# Fitting an antibody to an acidic surface

A surface crowded with carboxylates poses a chemical problem: covering them displaces water, and a binder must repay that cost with hydrogen bonds, salt bridges or packing nearby. Such a site, mixing glutamates and aspartates with aromatic and aliphatic side chains, lay on the proteic killer suppression protein from Bacteroidota.

Target sequence: MNIEFENAALEELYTNGATQDHQYKRLPKDIIKRYIKVVNYIKGVRRLEDLFLIKSLHYEKKKGDLNGVDAVWINDQYRLFFYSSPDETGIIVNALLFEISKHYE

Starting antibody Fv: VH: EVQLVESGGGLVKPGGSLRLSCAASGFNIDGDHVHWVRQTPEKRLEWVATITPLGDAKYFPDSVKGRFTISRDNAKNSLYLQMNSLRAEDTAVYYCARRNVRGQKPPDYKDYVWGQGTTVTVSS VL: DIVMTQTPLSLSVTPGQPASISCKSSQRLGSTDSKSFLNWYLQKPGQSPQLLIYYASNRLSGVPDRFSGSGSGTDFTLKISRVEAEDVGVYYCMQSYNSVKTFGGGTKVEIK

Predicted structure:
């Protein structure tokens, strides 16, 4: 999928393994490594539905209060949230990463 | 129609408190980026508070950190700004603003709506 | 905080002539190979600010094609190819690069 970052902190975490932004500067190093691996898995699939084939991601489209945001696991405690969108062919190939958050389910 | 309406502005003495409200209609604020921006009498725009789409994190500039808090009531589809220990420099028009970055392509004006603003005057 | 510097502070333009507004940031708003987290807003007289350009160069749907944004790194430009009466107002750049957002000081555009 095509990866976009909603904010620079997520991009810096992916490209540099660290960020000075207050949102994630204290994120544990093992979580950052897992985040990079998860982003590479998402980048490696052709379309959104293919994420279901990667069991370790636990991909879901959230319902209820979050109304259709996409989520994957980083680990048991941390989730990566993104928005998905189609290209001009109507196939959902774009992922806009917006937040790393602790699990609240 | 997508709309944001601010309320709760007024005249207050330094050290006082106000609570601003932002009522959203035509969209659900849950899962959206919604924040507070103020415009000073000099027409400078200053971002003053953000709550993340998940509600997990809140961000403030140093000028208001510790004095302002932001909250969201999804059942009322409303955003709040609690302002404490107000100072003369907090005098501004306060806007709430939507930044809907969801997978809509291309985005349009409904994704980046601002309210009409509410005026806060802090007079010594 | 990322400091955003706009020039000029004001601009008086004959209708149908071009206008150009500069925005400079105190640090890079993106990598060379990715989008720049730079936005352009217009506040028309008596109105709230409205987004024109996101990611430095992308027009919001419904924004006329006479508006164009360009630049990367720390240097950004908004151009209006032919200024119309409805383009009067104050233009602001804004960085969304980090969690603390900052605006430029604004550029007032007038018709002479």
């Amino acid at each position: 999928m095509n990866i976009e970052f909603e904010n620079a902190a997520l991009e810096e975490l992916y490209t540099n393994g660290a960020t000075q932004d207050h949102q994630y500067k204290r994120l544990p190093k093992d979580i950052i490594k897992r985040y990079i691996k998860v982003v590479n898995y998402i980048k490696g699939v052709r379309r959104l539905e293919d994420l279901f084939l990667i069991k370790s991601l636990h991909y879901e489209k959230k319902k209820g209060d979050l109304n259709g945001v996409d989520a994957v696991w980083i680990n048991d405690q941390y989730r990566l949230f993104f928005y998905s969108s189609p290209d001009e062919t109507g196939i959902i190939v774009n992922a806009l990463l917006f937040e790393i958050s602790k699990h609240y389910e | 129609e997508v709309q944001l309406v601010e309320s709760g502005g007024g005249l207050v003495k330094p050290g006082g408190s106000l609570r601003l409200s932002c009522a959203a209609s035509g969209f659900n604020i849950d899962g959206d980026h919604v924040h507070w921006v103020r415009q000073t009498p000099e027409k400078r725009l200053e971002w003053v508070a953000t709550i993340t789409p998940l509600g997990d994190a809140k961000y403030f500039p140093d000028s208001v950190k510790g004095r302002f808090t932001i909250s969201r009531d999804n059942a009322k589809n409303s955003l709040y700004l609690q302002m404490n220990s107000l100072r003369a420099e907090d005098t501004a028009v306060y806007y709430c603003a939507r930044r809907n970055v969801r997978g809509q392509k291309p985005p349009d004006y409904k994704d980046y709506v601002w309210g009409q603003g509410t005026t806060v005057t802090v007079s010594s | 905080d990322i400091v955003m510097t706009q020039t000029p502070l004001s601009l008086s333009v004959t209708p149908g002539q071009p206008a150009s507004i500069s925005c400079k940031s105190s640090q890079r708003l993106g990598s060379t190979d990715s989008k720049s987290f730079l936005n352009w807003y217009l506040q028309k007289p008596g109105q709230s600010p409205q987004l024109l350009i996101y990611y430095a160069s992308n027009r919001l749907s419904g924004v006329p094609d006479r508006f164009s944004g360009s630049g990367s790194g720390t240097d950004f430009t908004l151009k209006i190819s032919r200024v119309e009466a409805e383009d009067v107002g104050v233009y602001y750049c804004m960085q969304s690069y980090n969690s603390v957002k900052t605006f430029g000081g604004g550029t007032k555009v007038e018709i002479k």

All structures and effects on binding described here were computed, and none was tested by experiment. HC and LC mark the antibody's heavy and light chains, and residues without either label belong to the target. Numbering is sequential along each chain. Each mutant was built on, and compared with, the best design so far, called the template.

## The heavy-chain loops at Tyr83 and Glu99

The first mutant carried tryptophan in place of HC Arg102, a CDR-H3 residue that hydrogen-bonded to the backbone of Asn67 and rested against Tyr83. It ranked worse than the template. The mutant could not be placed reliably on the target, so its contacts were unknown. A rigid indole may have been unable to reproduce arginine's long reach to the backbone.

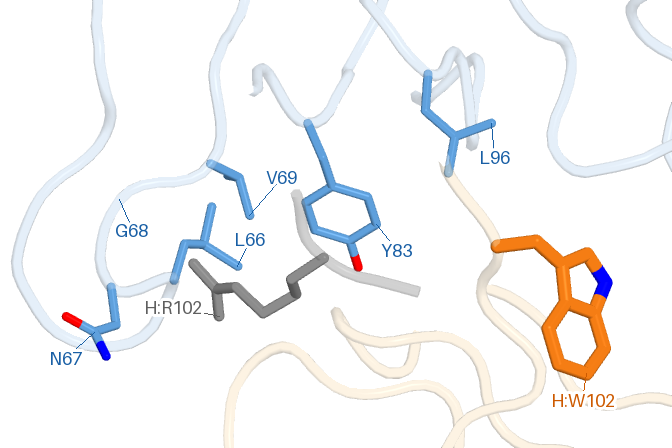
Tryptophan (orange) in place of HC Arg102 (gray), with the mutant overlaid on the template's pose near target Asn67 and Tyr83 (blue). These views use one predicted model apiece and draw its polar contacts as dashes; only those that persist from model to model count as bonds in the text.

In CDR-H2, histidine was tried in place of HC Thr52, which touched Glu99 and formed a hydrogen bond with it. The ranking hardly moved, and threonine stayed. Histidine kept both interactions, suggesting that either polar side chain could serve. Extra packing elsewhere, including HC His33 against Phe98, brought no evident benefit.

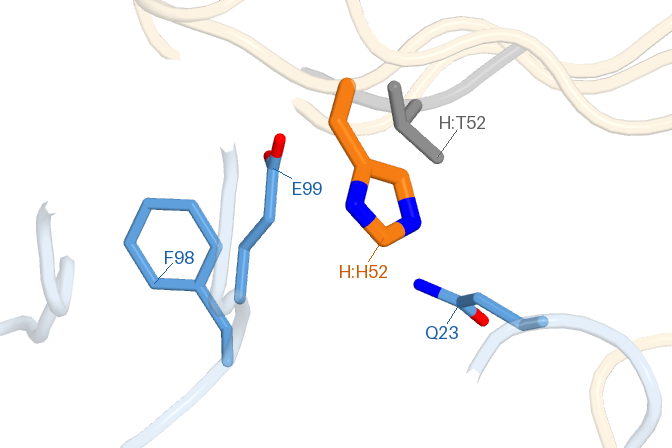
Histidine in place of HC Thr52, with target Gln23, Phe98 and Glu99.

## The target loops bearing Asp21 and Asp65

The next edit put asparagine in place of LC Ser99, in CDR-L3, where serine hydrogen-bonded to Asp21 through both backbone and side chain. This mutant ranked far better and became the template.

Asparagine kept only the side-chain bond, but its surroundings shifted. HC Tyr59 moved its packing from Gln23 to Asp21 and gained a hydrogen bond there, while HC Ala57 met Gln23. The LC Lys35 salt bridge to Glu4 and the LC Phe37 contact with Asn7 were lost. The longer amide may have let both chains settle better around Asp21, although these contacts did not fully explain so large a gain.

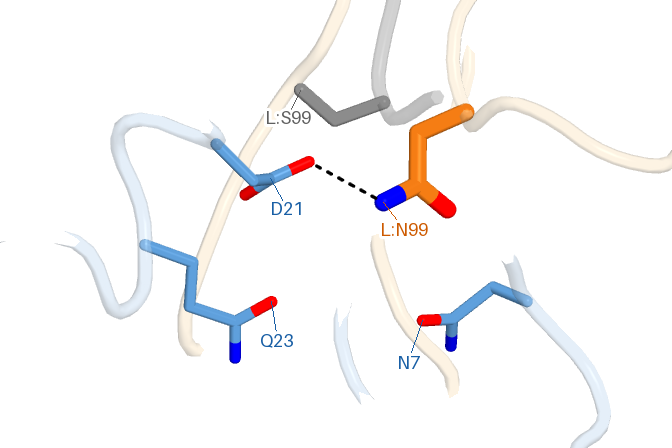
Asparagine in place of LC Ser99, with target Asn7, Asp21 and Gln23.

Arginine was then introduced in place of HC Asp30, whose carboxylate in CDR-H1 sat close to that of Asp65. The edit was predicted to stabilize the complex and was carried forward. Arginine formed a salt bridge with Asp65 and lay against both it and Leu66. Elsewhere, HC His33 gained a hydrogen bond to Glu6, and HC Arg102 reached Gly68 and the Asp65 backbone. Turning a repulsion into an attraction was the likeliest source of the gain.

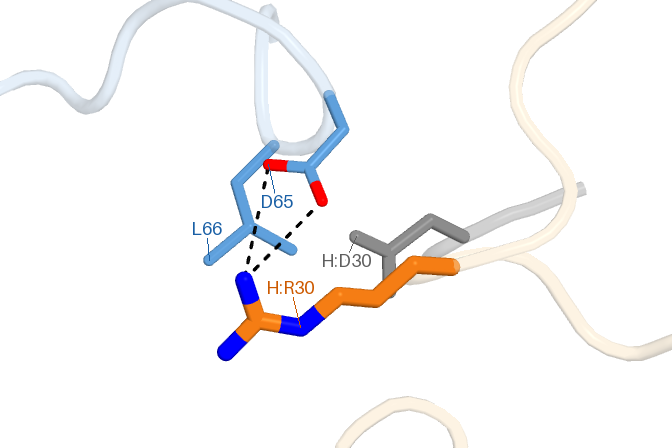
Arginine in place of HC Asp30, with target Asp65 and Leu66.

## The target's N-terminal region

In CDR-L1, histidine went in place of LC Lys35, which in the current template's model again touched Glu4 and formed a salt bridge with it. The mutant ranked worse. Histidine still contacted Glu4 but offered only a hydrogen bond, and the heavy chain lost bonds to His22 and Ser84. Since histidine is mostly uncharged at neutral pH, the missing positive charge probably mattered.

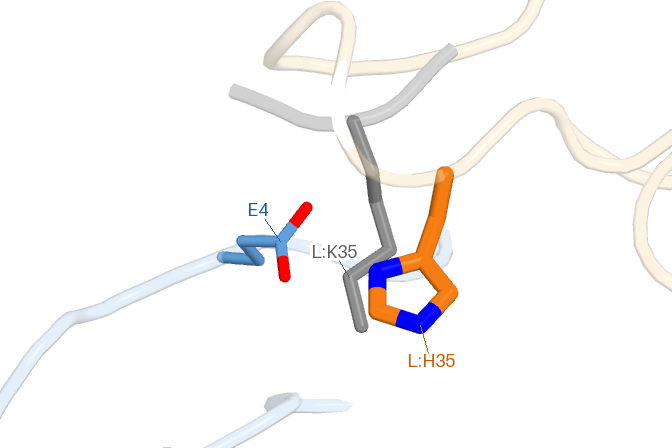
Histidine in place of LC Lys35, with target Glu4.

Another mutant had arginine in place of HC Tyr59. This CDR-H2 tyrosine hydrogen-bonded to Asp21 and Gln23 while lying against Asp21 and His22. The change was predicted to destabilize the complex. Arginine made a salt bridge with Asp21 and kept the Gln23 bond, but the ring's packing disappeared, as did the bond from the HC Lys58 backbone to His22. A new charge pair apparently could not make up for a well-seated ring.

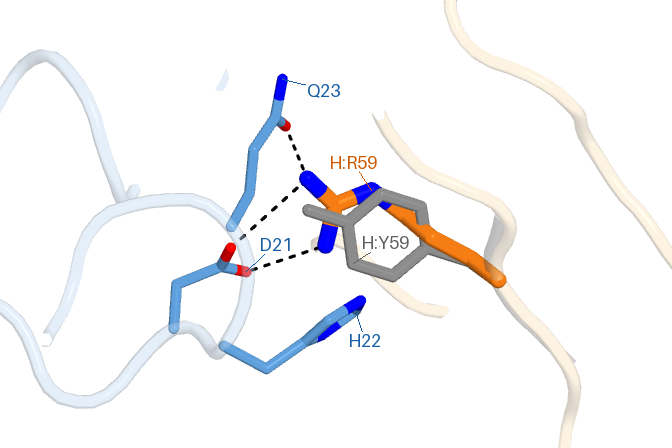
Arginine in place of HC Tyr59, with target Asp21, His22 and Gln23.

Glycine was tested in place of HC Arg99, the CDR-H3 salt-bridge partner of Glu6. Mutant and template ranked about equally, so arginine remained. Glycine made no consistent target contact, and HC Val101 and HC Arg102 also lost interactions. The contacts did not explain this tolerance, though a salt bridge can cost about as much in lost hydration as it returns.

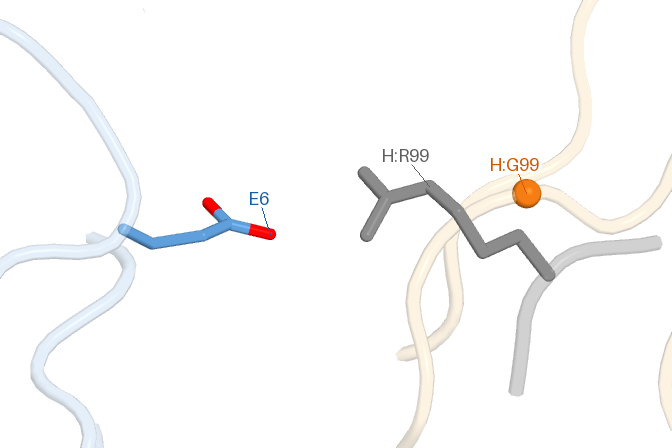
Glycine in place of HC Arg99, with target Glu6.

In CDR-L3, aspartate was put in place of LC Tyr97. The tyrosine lay across Glu6, Asn7 and Ala8, hydrogen-bonded to Glu11, and shared a backbone-to-backbone bond with Ala8. This mutant ranked far worse. Modeling gave no dependable arrangement for it, but the edit plausibly did harm twice, removing a broad packing surface and setting a negative charge among glutamates.

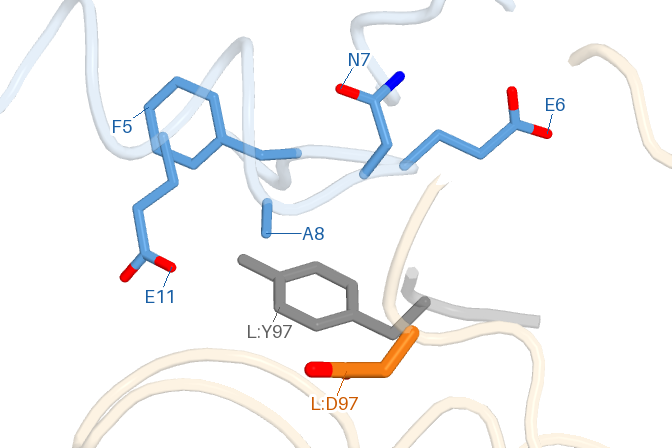
Aspartate in place of LC Tyr97, with the mutant overlaid on the template's pose near target Glu6, Asn7, Ala8 and Glu11.

## The strand carrying Glu99 and Ser101

Glycine was next tried in place of HC Asp56, a CDR-H2 residue that touched and hydrogen-bonded to Ser101 but sat near the like charge of Glu99. Predicted stability was essentially unchanged, and the edit was not kept. Glycine bonded to Glu99 through its backbone, while the Ser101 contacts and some made by CDR-H3 vanished. Relief from repulsion may have been offset by those losses.

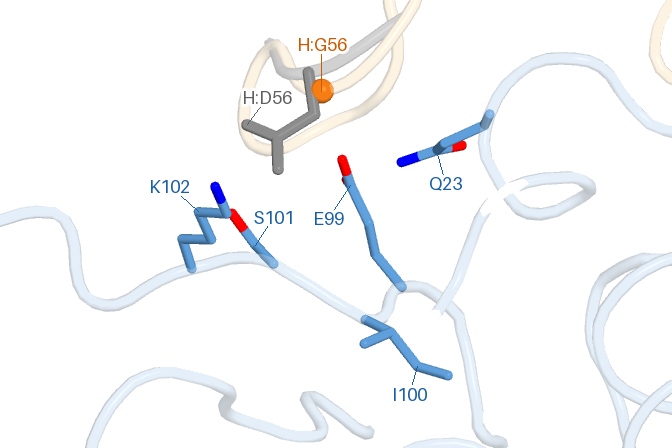
Glycine in place of HC Asp56, with target Gln23 and the stretch from Glu99 to Lys102.

## The surface from Glu4 to Gln23

Tryptophan went in place of LC Phe37, whose ring in CDR-L1 contacted Phe5, Glu6 and Leu96. The mutant ranked better and took over as the template. The indole lay along Glu6, Asn7 and Ala8, and HC His33 gained packing against Tyr83, although HC Gln104 lost its contacts with Ser84 and Ile92 and LC Lys35 no longer rested against Glu4. The larger ring probably made a better cover for this stretch, where strand turned into helix.

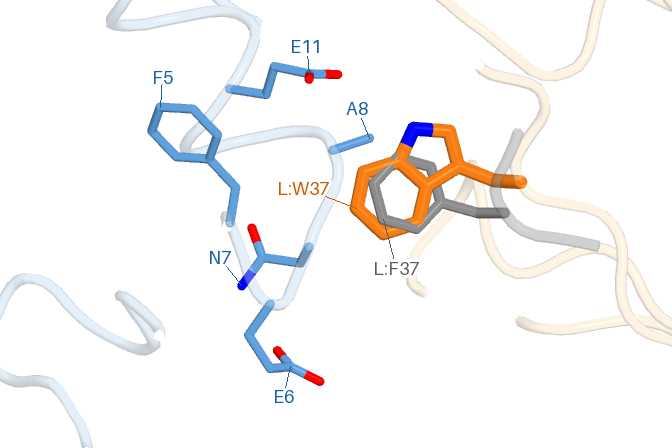
Tryptophan in place of LC Phe37, with the earlier binder overlaid on the mutant's pose near target Phe5, Glu6, Asn7 and Ala8.

On this template, histidine was tested in place of HC Tyr59, which hydrogen-bonded to Asp21 and pressed against Asp21 and His22. The edit was predicted to destabilize the complex greatly. Histidine merely grazed Gln23. Together with the arginine mutant, this suggested that the position needed tyrosine's combination of reach and ring packing, which neither a smaller ring nor a flexible cation supplied.

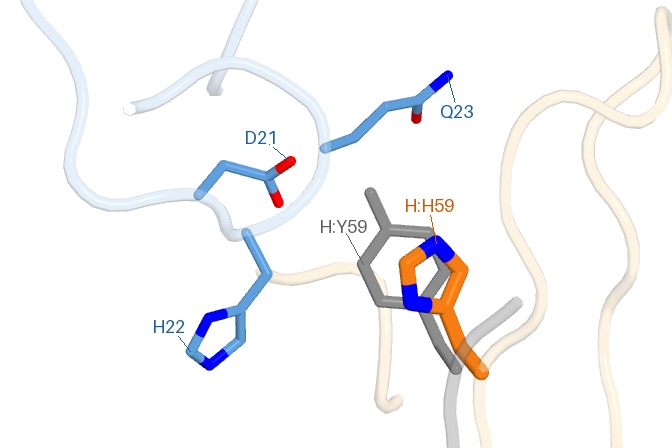
Histidine in place of HC Tyr59, with target Asp21, His22 and Gln23.

Arginine was introduced in place of LC Lys35, whose salt-bridge partner was now Glu11. The ranking stayed level, and lysine was retained. Arginine preserved the bridge and added some packing against Glu11. Considered alongside the earlier histidine edit, this implied that a positive charge mattered more here than the shape carrying it.

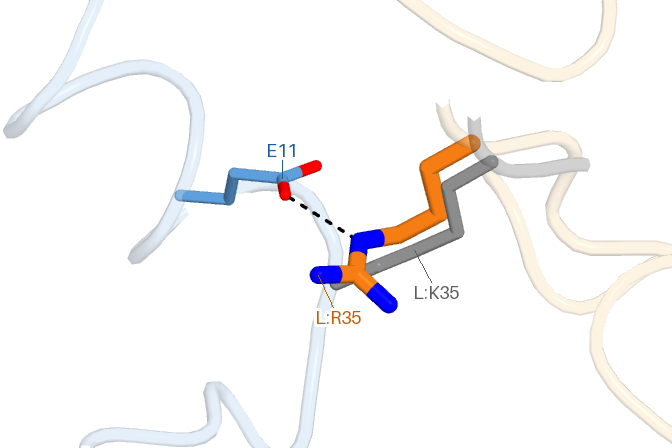
Arginine in place of LC Lys35, with target Glu11.

In CDR-H3, leucine went in place of HC Tyr109, which hydrogen-bonded to Glu4 and touched both Glu4 and Leu96. No clear change in stability was predicted, and the template stood. Leucine had no persistent contact with the target, so the tyrosine's interactions apparently contributed little overall.

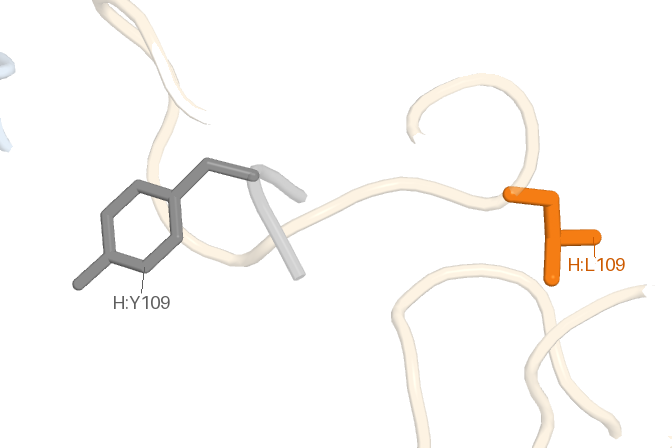
Leucine in place of HC Tyr109, with the earlier binder overlaid on the mutant's pose and no target residue near enough to draw.

## CDR-H2 beside Glu99

Glycine in place of HC Asp56 was tried again, now with LC Trp37 present. The aspartate still bonded to and touched Ser101, close to the charge of Glu99. Once more the mutant ranked about the same and was not adopted. Its backbone again bonded to Glu99, consistent with an even trade between lost contacts and reduced repulsion.

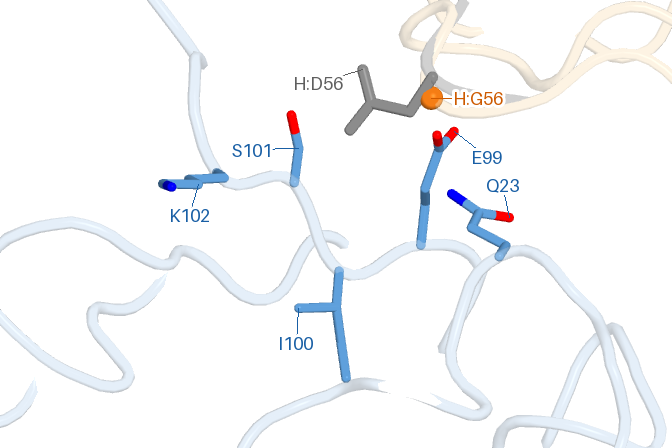
Glycine in place of HC Asp56, with target Gln23, Glu99 and Ser101.

## The interface as a whole

The best design combined asparagine in place of LC Ser99, arginine in place of HC Asp30 and tryptophan in place of LC Phe37. It ranked far better than the starting antibody, and its interface was modeled with confidence.

Final sequence: VH: EVQLVESGGGLVKPGGSLRLSCAASGFNIRGDHVHWVRQTPEKRLEWVATITPLGDAKYFPDSVKGRFTISRDNAKNSLYLQMNSLRAEDTAVYYCARRNVRGQKPPDYKDYVWGQGTTVTVSS VL: DIVMTQTPLSLSVTPGQPASISCKSSQRLGSTDSKSWLNWYLQKPGQSPQLLIYYASNRLSGVPDRFSGSGSGTDFTLKISRVEAEDVGVYYCMQSYNNVKTFGGGTKVEIK

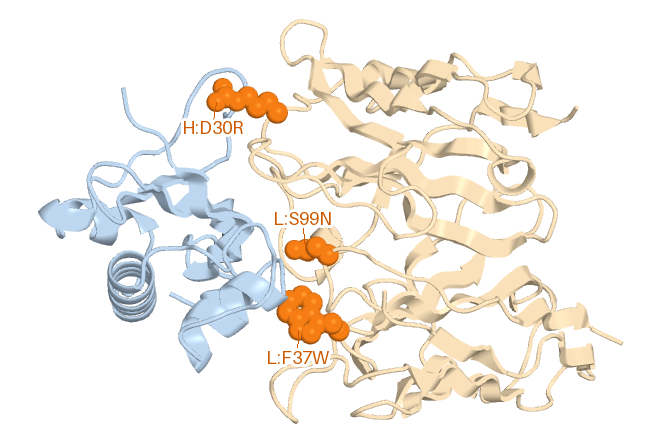
The final complex, with the target in pale blue, the binder in pale orange and the side chains that differ from the start as orange spheres.

The predictions favored large aromatic side chains against the target's N-terminal region: tryptophan at LC 37 along Glu6 to Ala8, tyrosine at LC 97 on Ala8, and tyrosine at HC 59 against Asp21 and His22. They also favored asparagine at LC 99 as a partner for Asp21, arginine at HC 30 opposite Asp65, arginine at HC 102 by the Asn67 backbone, and either lysine or arginine at LC 35. Positions HC 52, 56, 99 and 109 each tolerated the one substitution tried.

The changes to avoid, by these predictions, were an acid at LC 97, tryptophan at HC 102, histidine at LC 35, and arginine or histidine at HC 59. Even on this acidic surface, added positive charge was favored selectively: it ranked better where it replaced a repelling carboxylate, and worse where it displaced a well-packed ring.